A protein surface that mixes charged and oily side chains poses an awkward chemical problem. A binder has to cover the nonpolar patches without stranding the neighbouring charges away from water or pressing like against like. The target here, a DUF433 domain-containing protein from Acidobacteriota, offers such a surface, much of it helical, and the binder is a 77-residue minibinder.

Target sequence: MVAMAELATTLPAPLKVWDDGTIRVGSSRVLLDLVVYHFKQGATAEQIQHSFPSLCLRDVYGSIFYYLEHTEEIETYLVERERQGDEMERQIRNDHGATILQKRLEERRAKQLG

Starting binder: QEPFKNYEEMMEFAEKAGEKLAKEKGYSTKVALFPQFKGMKKQILKIYDNEGNPKAIFIPADSTPEEVEELLEELLQ

Folding the sequences together gives this model.
């Protein structure tokens, strides 16, 4: 016989804020950004879990639930994440050394495909 | 060398390789992973030198392990 005293009505969100200010899912390094991106493109939780095998399905659903409950706050966070990425992309393009390396890799990849 | 099977595998490899190489050269490492919504084709790895200045590279999402190591070696030269 299994006895339950009460139904649990709250569960902690499967999200953690890392030292770099990013929100990650479960015990993984997977960014909440990526889960939300795929969800907004119409992916099911099962499709998302398949794309990020380190996540369990529970944490994918929990992340989506959290987003739906806190949509404005998460969207504000995602806008700032995109701004940071755009700024970093601009910095990388201004670095001649990184540009040269990127060109060499693009040339190698084209040769492999060609 | 074959590309990574998925995004997650590539990111784990890049972080581990970056941390190892940075430690050998006396840098600290923090990975800044910025999904590029314009196609999700590349990621940015950020490494901080001993003075806290960021160094960063693009890592194409279809990079091989050898290509990631070459990027890191050149970045940290």
């Amino acid at each position: 016989m299994v006895a339950m005293a009460e139904l649990a009505t709250t569960l902690p969100a499967p999200l953690k804020v890392w030292d770099d200010g990013t929100i990650r899912v479960g015990s993984s390094r997977v960014l909440l950004d990526l889960v939300v991106y795929h969800f907004k493109q119409g992916a099911t939780a099962e499709q998302i879990q398949h794309s990020f095998p380190s996540l369990c399905l529970r944490d994918v659903y929990g992340s989506i639930f959290y987003y739906l409950e806190h949509t404005e706050e998460i969207e504000t966070y995602l806008v700032e994440r995109e701004r940071q990425g755009d700024e970093m992309e601009r910095q990388i393009r201004n670095d001649h050394g990184a540009t040269i390396l990127q060109k060499r890799l693009e040339e190698r990849r084209a040769k492999q495909l060609g | 060398q074959e590309p990574f099977k998925n995004y997650e595998e590539m990111m784990e490899f890049a972080e581990k390789a970056g941390e190892k190489l940075a430690k050998e050269k006396g840098y600290s490492t923090k990975v800044a992973l910025f999904p590029q919504f314009k196609g999700m084709k590349k990621q940015i790895l950020k490494i901080y030198d001993n003075e806290g200045n960021p160094k960063a590279i693009f890592i194409p999402a279809d990079s091989t392990p050898e290509e990631v190591e070459e990027l890191l070696e050149e970045l940290l030269q």

All structures and outcomes here come from computation, with nothing measured at the bench. Each variant is compared with the parent, meaning the best design up to that point. The starting binder is the first parent, and since it cannot be placed reliably on the target, its residues have no contacts we can trust.

## Variant 1: I44->V, S63->T

I44->V trims a side chain in the binder's second strand, and S63->T adds a methyl group in a loop. Predicted binding is essentially unchanged. The binder's position remains uncertain, and the starting design stays the parent.

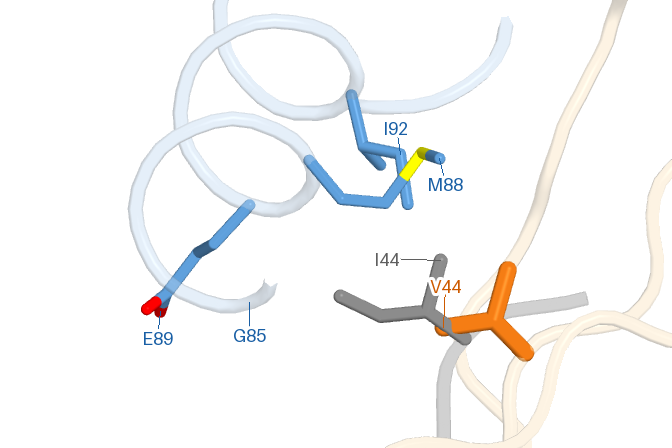
I44->V near target G85, M88, E89 and I92, with the old side chain in gray, the new one in orange and target residues in blue. These views use one predicted model apiece and draw its polar contacts as dashes; the discussion ignores those that don't recur across predictions.

## Variant 2: A56->S, L71->K

A56->S adds a hydroxyl in the third strand, while L71->K puts a positive charge in the second helix. This variant is expected to be a weaker binder and is dropped. Both changes make nonpolar positions more polar, but without a reliable model of the complex, contacts cannot explain the loss.

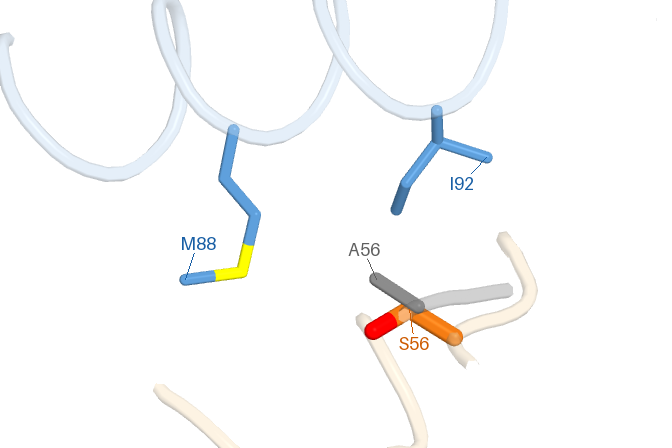
A56->S with target M88 and I92.

## Variant 3: F34->Y, Q36->L, A56->D

F34->Y adds a hydroxyl to a ring in the first strand, Q36->L makes a loop position oily, and A56->D introduces an acid. Expected affinity stays about level, so the parent stands. A defined complex does emerge, with Y34 against target D20 and M88, L36 against G85 and M88, and D56 against I92. Making contacts is evidently not enough.

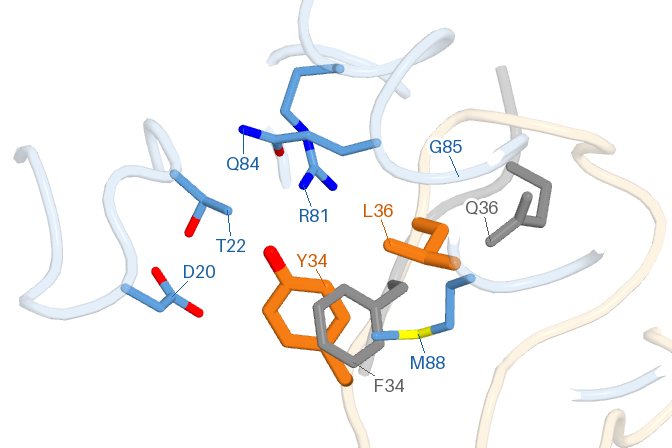
F34->Y and Q36->L with target D20, R81, Q84, G85 and M88, the old binder overlaid on the new pose.

## Variant 4: P35->Q, L71->E

P35->Q replaces a rigid first-strand residue, and L71->E makes the second helix more acidic. The pair is predicted to have little effect on binding and is not kept. Q35 only grazes target R81. E71 forms a salt bridge with target R108, though such exposed ion pairs often gain little because water competes for both partners.

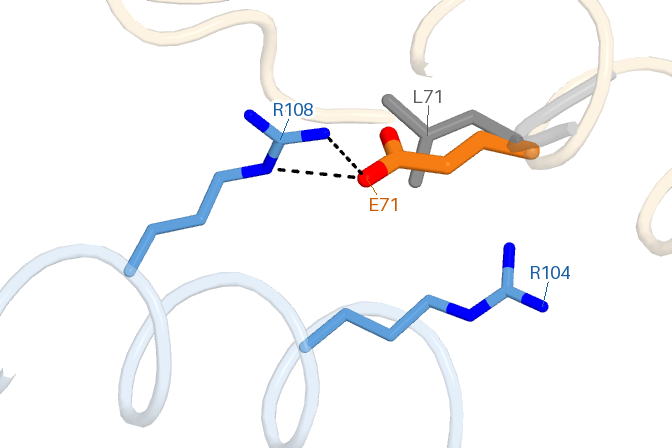
L71->E with target R104 and R108, the old binder overlaid on the new pose.

## Variant 5: L33->I, I59->M

L33->I and I59->M exchange one nonpolar side chain for another in the first and third strands. The complex is predicted to be about as stable as before, and the parent stays. Neither new residue keeps a steady hold on the target, which may be why.

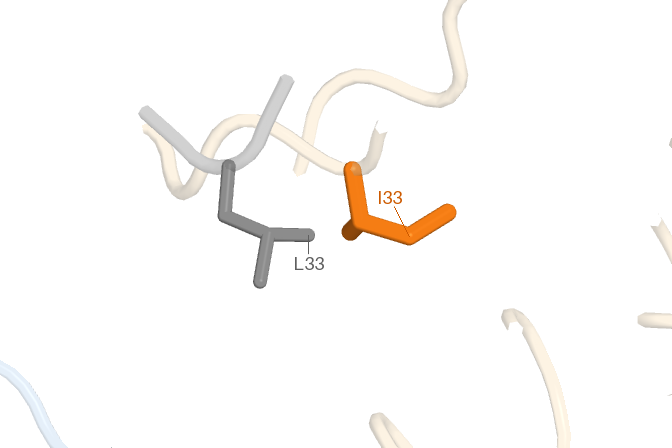
L33->I, with the old binder overlaid on the new pose and no target residue near enough to draw.

## Variant 6: E12->R, S63->H

E12->R reverses a charge in the first helix, and S63->H places a ring in a loop. Together they are expected to reduce affinity, and both are discarded. The placement is still too uncertain to show why.

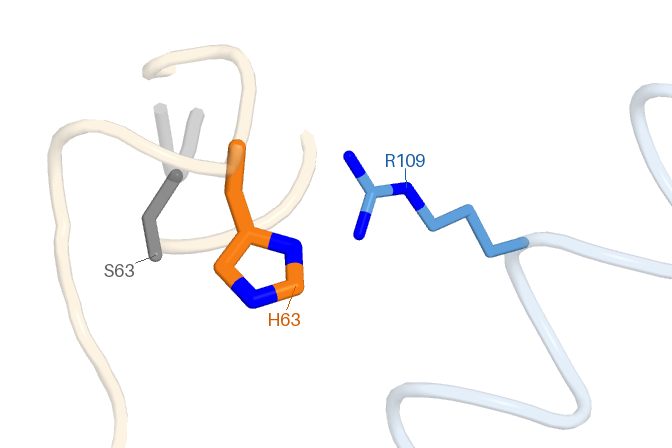
S63->H with target R109.

## Variant 7: E15->N

E15->N swaps a first-helix acid for a shorter, neutral amide. Predicted affinity hardly moves, so E15 remains. N15 just brushes target R29, probably too lightly to matter.

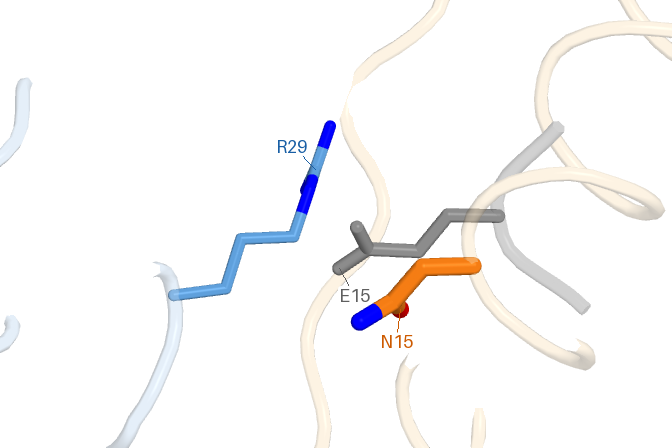
E15->N with target R29.

## Variant 8: E8->D, F37->D

E8->D shortens an acid in the first helix, and F37->D turns an aromatic loop residue into an acid. The variant is expected to bind much as the parent does and is set aside. It too lacks a dependable placement.

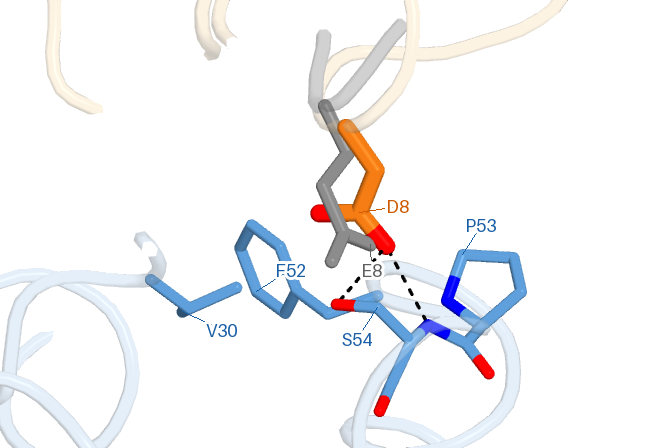
E8->D with target V30, F52, P53 and S54.

## Variant 9: Q36->R

Q36->R puts a long, positively charged side chain in the loop after the first strand. This is predicted to strengthen binding, and the variant becomes the parent.

The binder now has a defined position, with R36 lying over target G85 and forming salt bridges with E82, D86 and E89. Glycine leaves room on the helix surface, and the surrounding acids suit arginine's broad charged tip. Leucine also reached G85 in variant 3, alongside other changes and with no gain, which suggests that charge pairing is what counts.

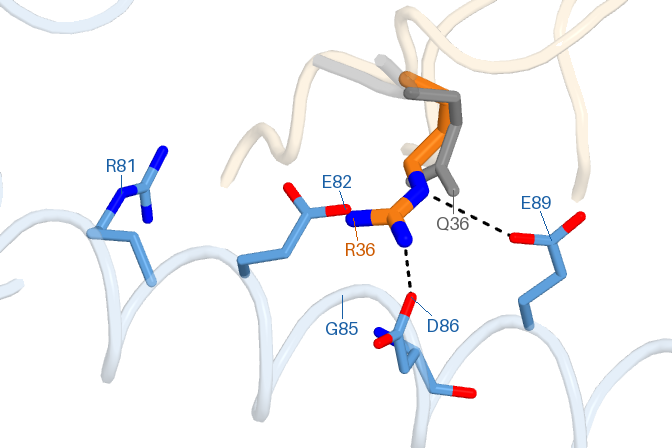
Q36->R with target R81, E82, G85, D86 and E89.

## Variant 10: F34->Y, F37->K, K46->V

The changes are F34->Y, F37->K and, in the second strand, K46->V. In the parent, F34 rests on target R81, Q84, G85 and M88, F37 on target L34 and Y37, and K46 on M88. The combination is expected to enhance affinity, and all three changes are carried forward.

Y34 keeps the ring's contacts and adds a hydrogen bond to target Q84. K37 pairs with target E82 and makes a backbone hydrogen bond to target Y37, while V46 gives M88 an uncharged neighbour. Elsewhere, binder M40 and P54 gain packing, although binder K42 loses its salt bridge to E89. Each change is chemically plausible, but their contributions cannot be separated.

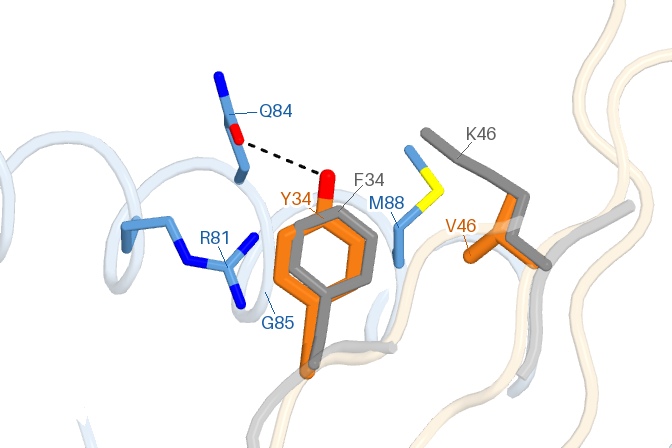
F34->Y and K46->V with target R81, Q84, G85 and M88.

## Variant 11: E8->R, E19->D, A56->R

This variant combines E8->R, E19->D and A56->R. E8 packs against target V30, F52 and S54 and hydrogen-bonds to the side chain and backbone of S54. E19 pairs with target R29, and A56 touches target I92. The changes are predicted to destabilize the complex and are not adopted.

R8 retains only F52, D19 preserves the salt bridge, and R56 spreads over target M88, Q91 and I92. Binder Y34 also loses its bond to Q84. Likely costs include the missing hydrogen bonds and a charge placed on a largely oily patch.

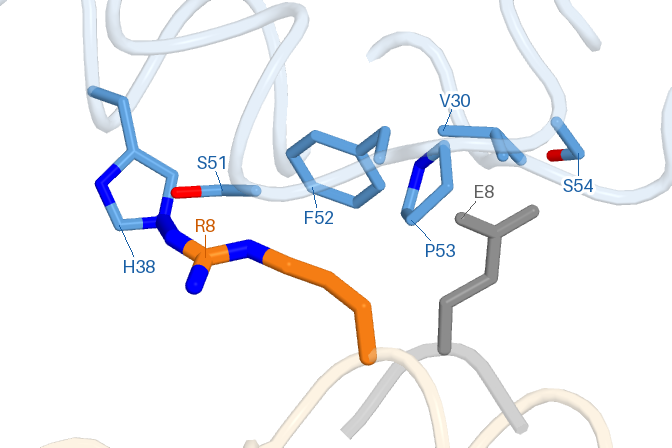
E8->R with target V30, H38, S51, F52, P53 and S54.

## Variant 12: I44->H

I44->H alters a residue that packs against target M88, E89 and I92. The result is expected to be a far weaker binder, so I44 stays.

The binder can no longer be placed with confidence. A flat, polar histidine probably cannot replace isoleucine's fit against the methionine and isoleucine of the target. Valine seemed harmless in variant 1, but it is nonpolar, and that parent had no defined interface to lose.

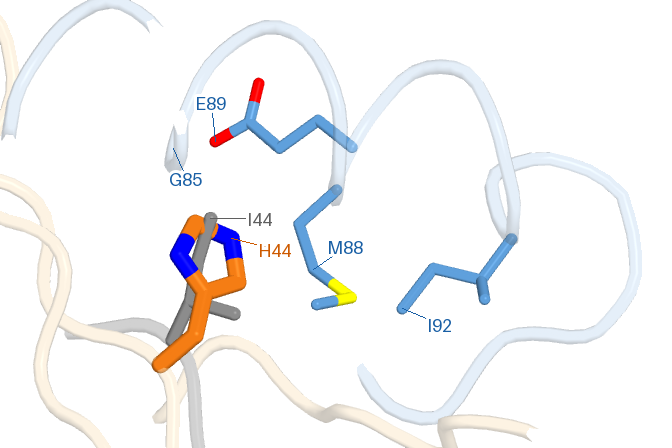
I44->H with target G85, M88, E89 and I92.

## Variant 13: Y34->F, K37->F, P54->V

Y34->F and K37->F restore the original residues, joined by P54->V in the third strand. Y34 hydrogen-bonds to target Q84, K37 engages target Y37 and E82, and P54 rests on M88. The trio is predicted to weaken binding, leaving the parent in place.

F34 packs as before but lacks the hydrogen bond. F37 touches target D33, L34 and Y37 but gives up the salt bridge and backbone bond, and V54 only skims M88 and Q91. This supports a role for the polar contacts, though looser packing at position 54 could also be responsible.

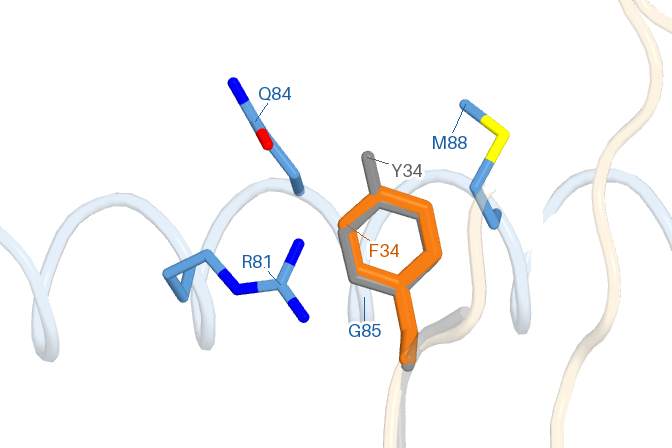
Y34->F with target R81, Q84, G85 and M88.

## Variant 14: M11->E, P35->K

M11->E and P35->K put charges at two nonpolar positions. M11, in the first helix, touches target L34, and P35 touches target L31 and L34. Affinity is expected to fall, and neither change is kept.

E11 leaves L34 for salt bridges with target R24 and R29, and K35 keeps L34 but loses L31. Binder E8 also comes away from target F52 and S54. The new ion pairs apparently do not repay the lost contacts.

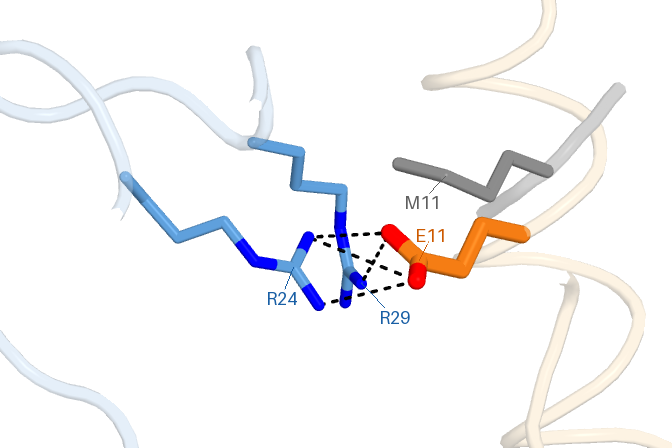
M11->E with target R24 and R29, the old binder overlaid on the new pose.

## Variant 15: P35->I, D62->Q, L71->R

Here the changes are P35->I, D62->Q and L71->R. P35 sits on target L31 and L34, the loop residue D62 holds target R109 through a salt bridge and a backbone hydrogen bond, and L71 packs on target L105. This set is predicted to destabilize the complex severely and is rejected.

The binder shifts, leaving I35 in glancing contact with target E82 and Q62 and R71 without steady partners. Binder M11, E12 and Y34 lose interactions too. Disturbing several anchors at once probably explains the size of the loss, and R71 brings positive charge to a region facing target arginines.

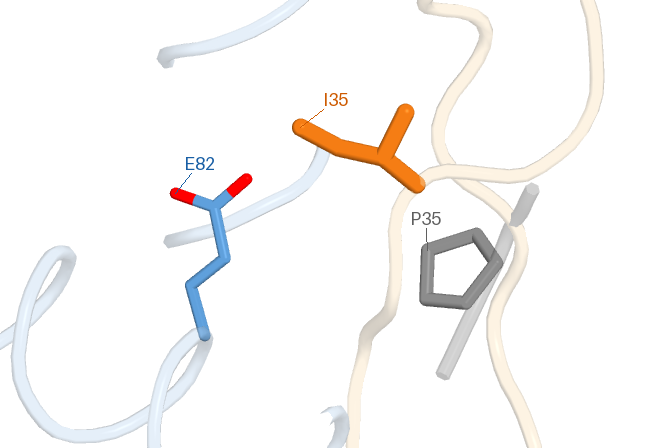
P35->I with target E82, the old binder overlaid on the new pose.

## Variant 16: N50->L, A56->P

N50->L changes a loop residue with no lasting target contact, and A56->P changes one that touches target I92. The variant is expected to be a stronger binder, and both changes are kept.

P56 now packs on target M88 as well as I92, while L50 still has no steady partner. Binder K30, K37 and I57 give up some packing. Proline's compact nonpolar ring may suit this patch better than the serine, aspartate and arginine tried earlier, but an indirect effect of L50 cannot be excluded.

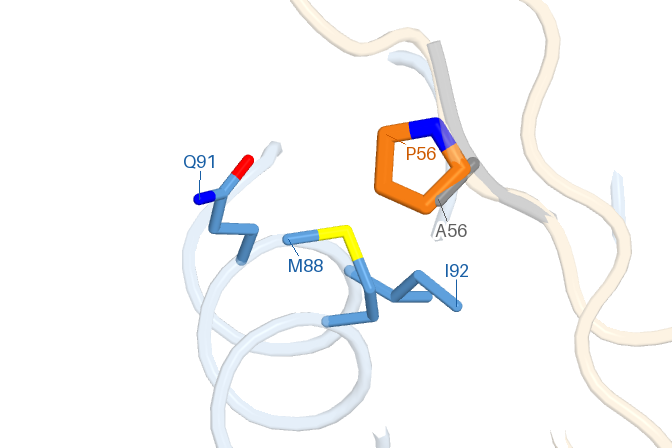
A56->P with target M88, Q91 and I92.

## The resulting design

Variant 16 is the best design overall, carrying F34->Y, Q36->R, F37->K, K46->V, N50->L and A56->P. It has a confidently modelled interface and is predicted to bind far more strongly than the starting design.

Final binder: QEPFKNYEEMMEFAEKAGEKLAKEKGYSTKVALYPRKKGMKKQILVIYDLEGNPKPIFIPADSTPEEVEELLEELLQ

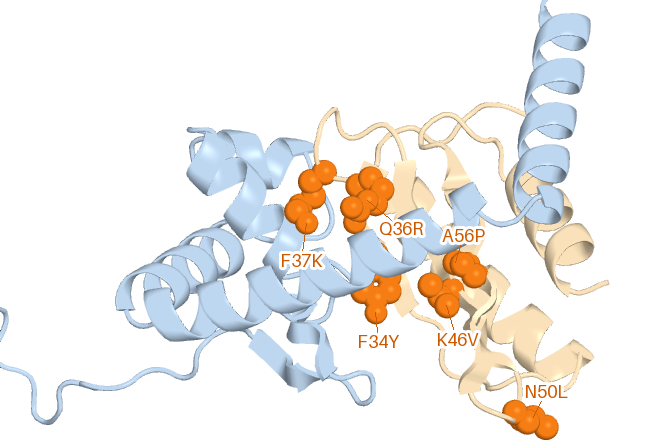
The whole final complex, with the target in pale blue, the binder in pale orange and side chains that differ from the start as orange spheres.

## What this target wants

The predictions favor a positive charge beside a nonpolar patch. The clearest evidence, from single changes, is for binder R36 among target E82, D86 and E89, and for binder I44 against target M88 and I92. Binder V46, P54, P56 and F58 extend that nonpolar cover. With less certainty, the models prefer tyrosine at position 34 to reach target Q84 and lysine at 37 to pair with E82.

Around this centre, they favor keeping binder M11 and P35 on target L34, and binder L71 on target L105. Binder acids serve the edges, with E8 at target S54, E15 and E19 at R29, and D62 at R109, although these assignments rest on modelled contacts and combined changes.

The predictions argue against putting polar or charged side chains on the oily patches, replacing P35, or giving up established packing and hydrogen bonds for an extra salt bridge.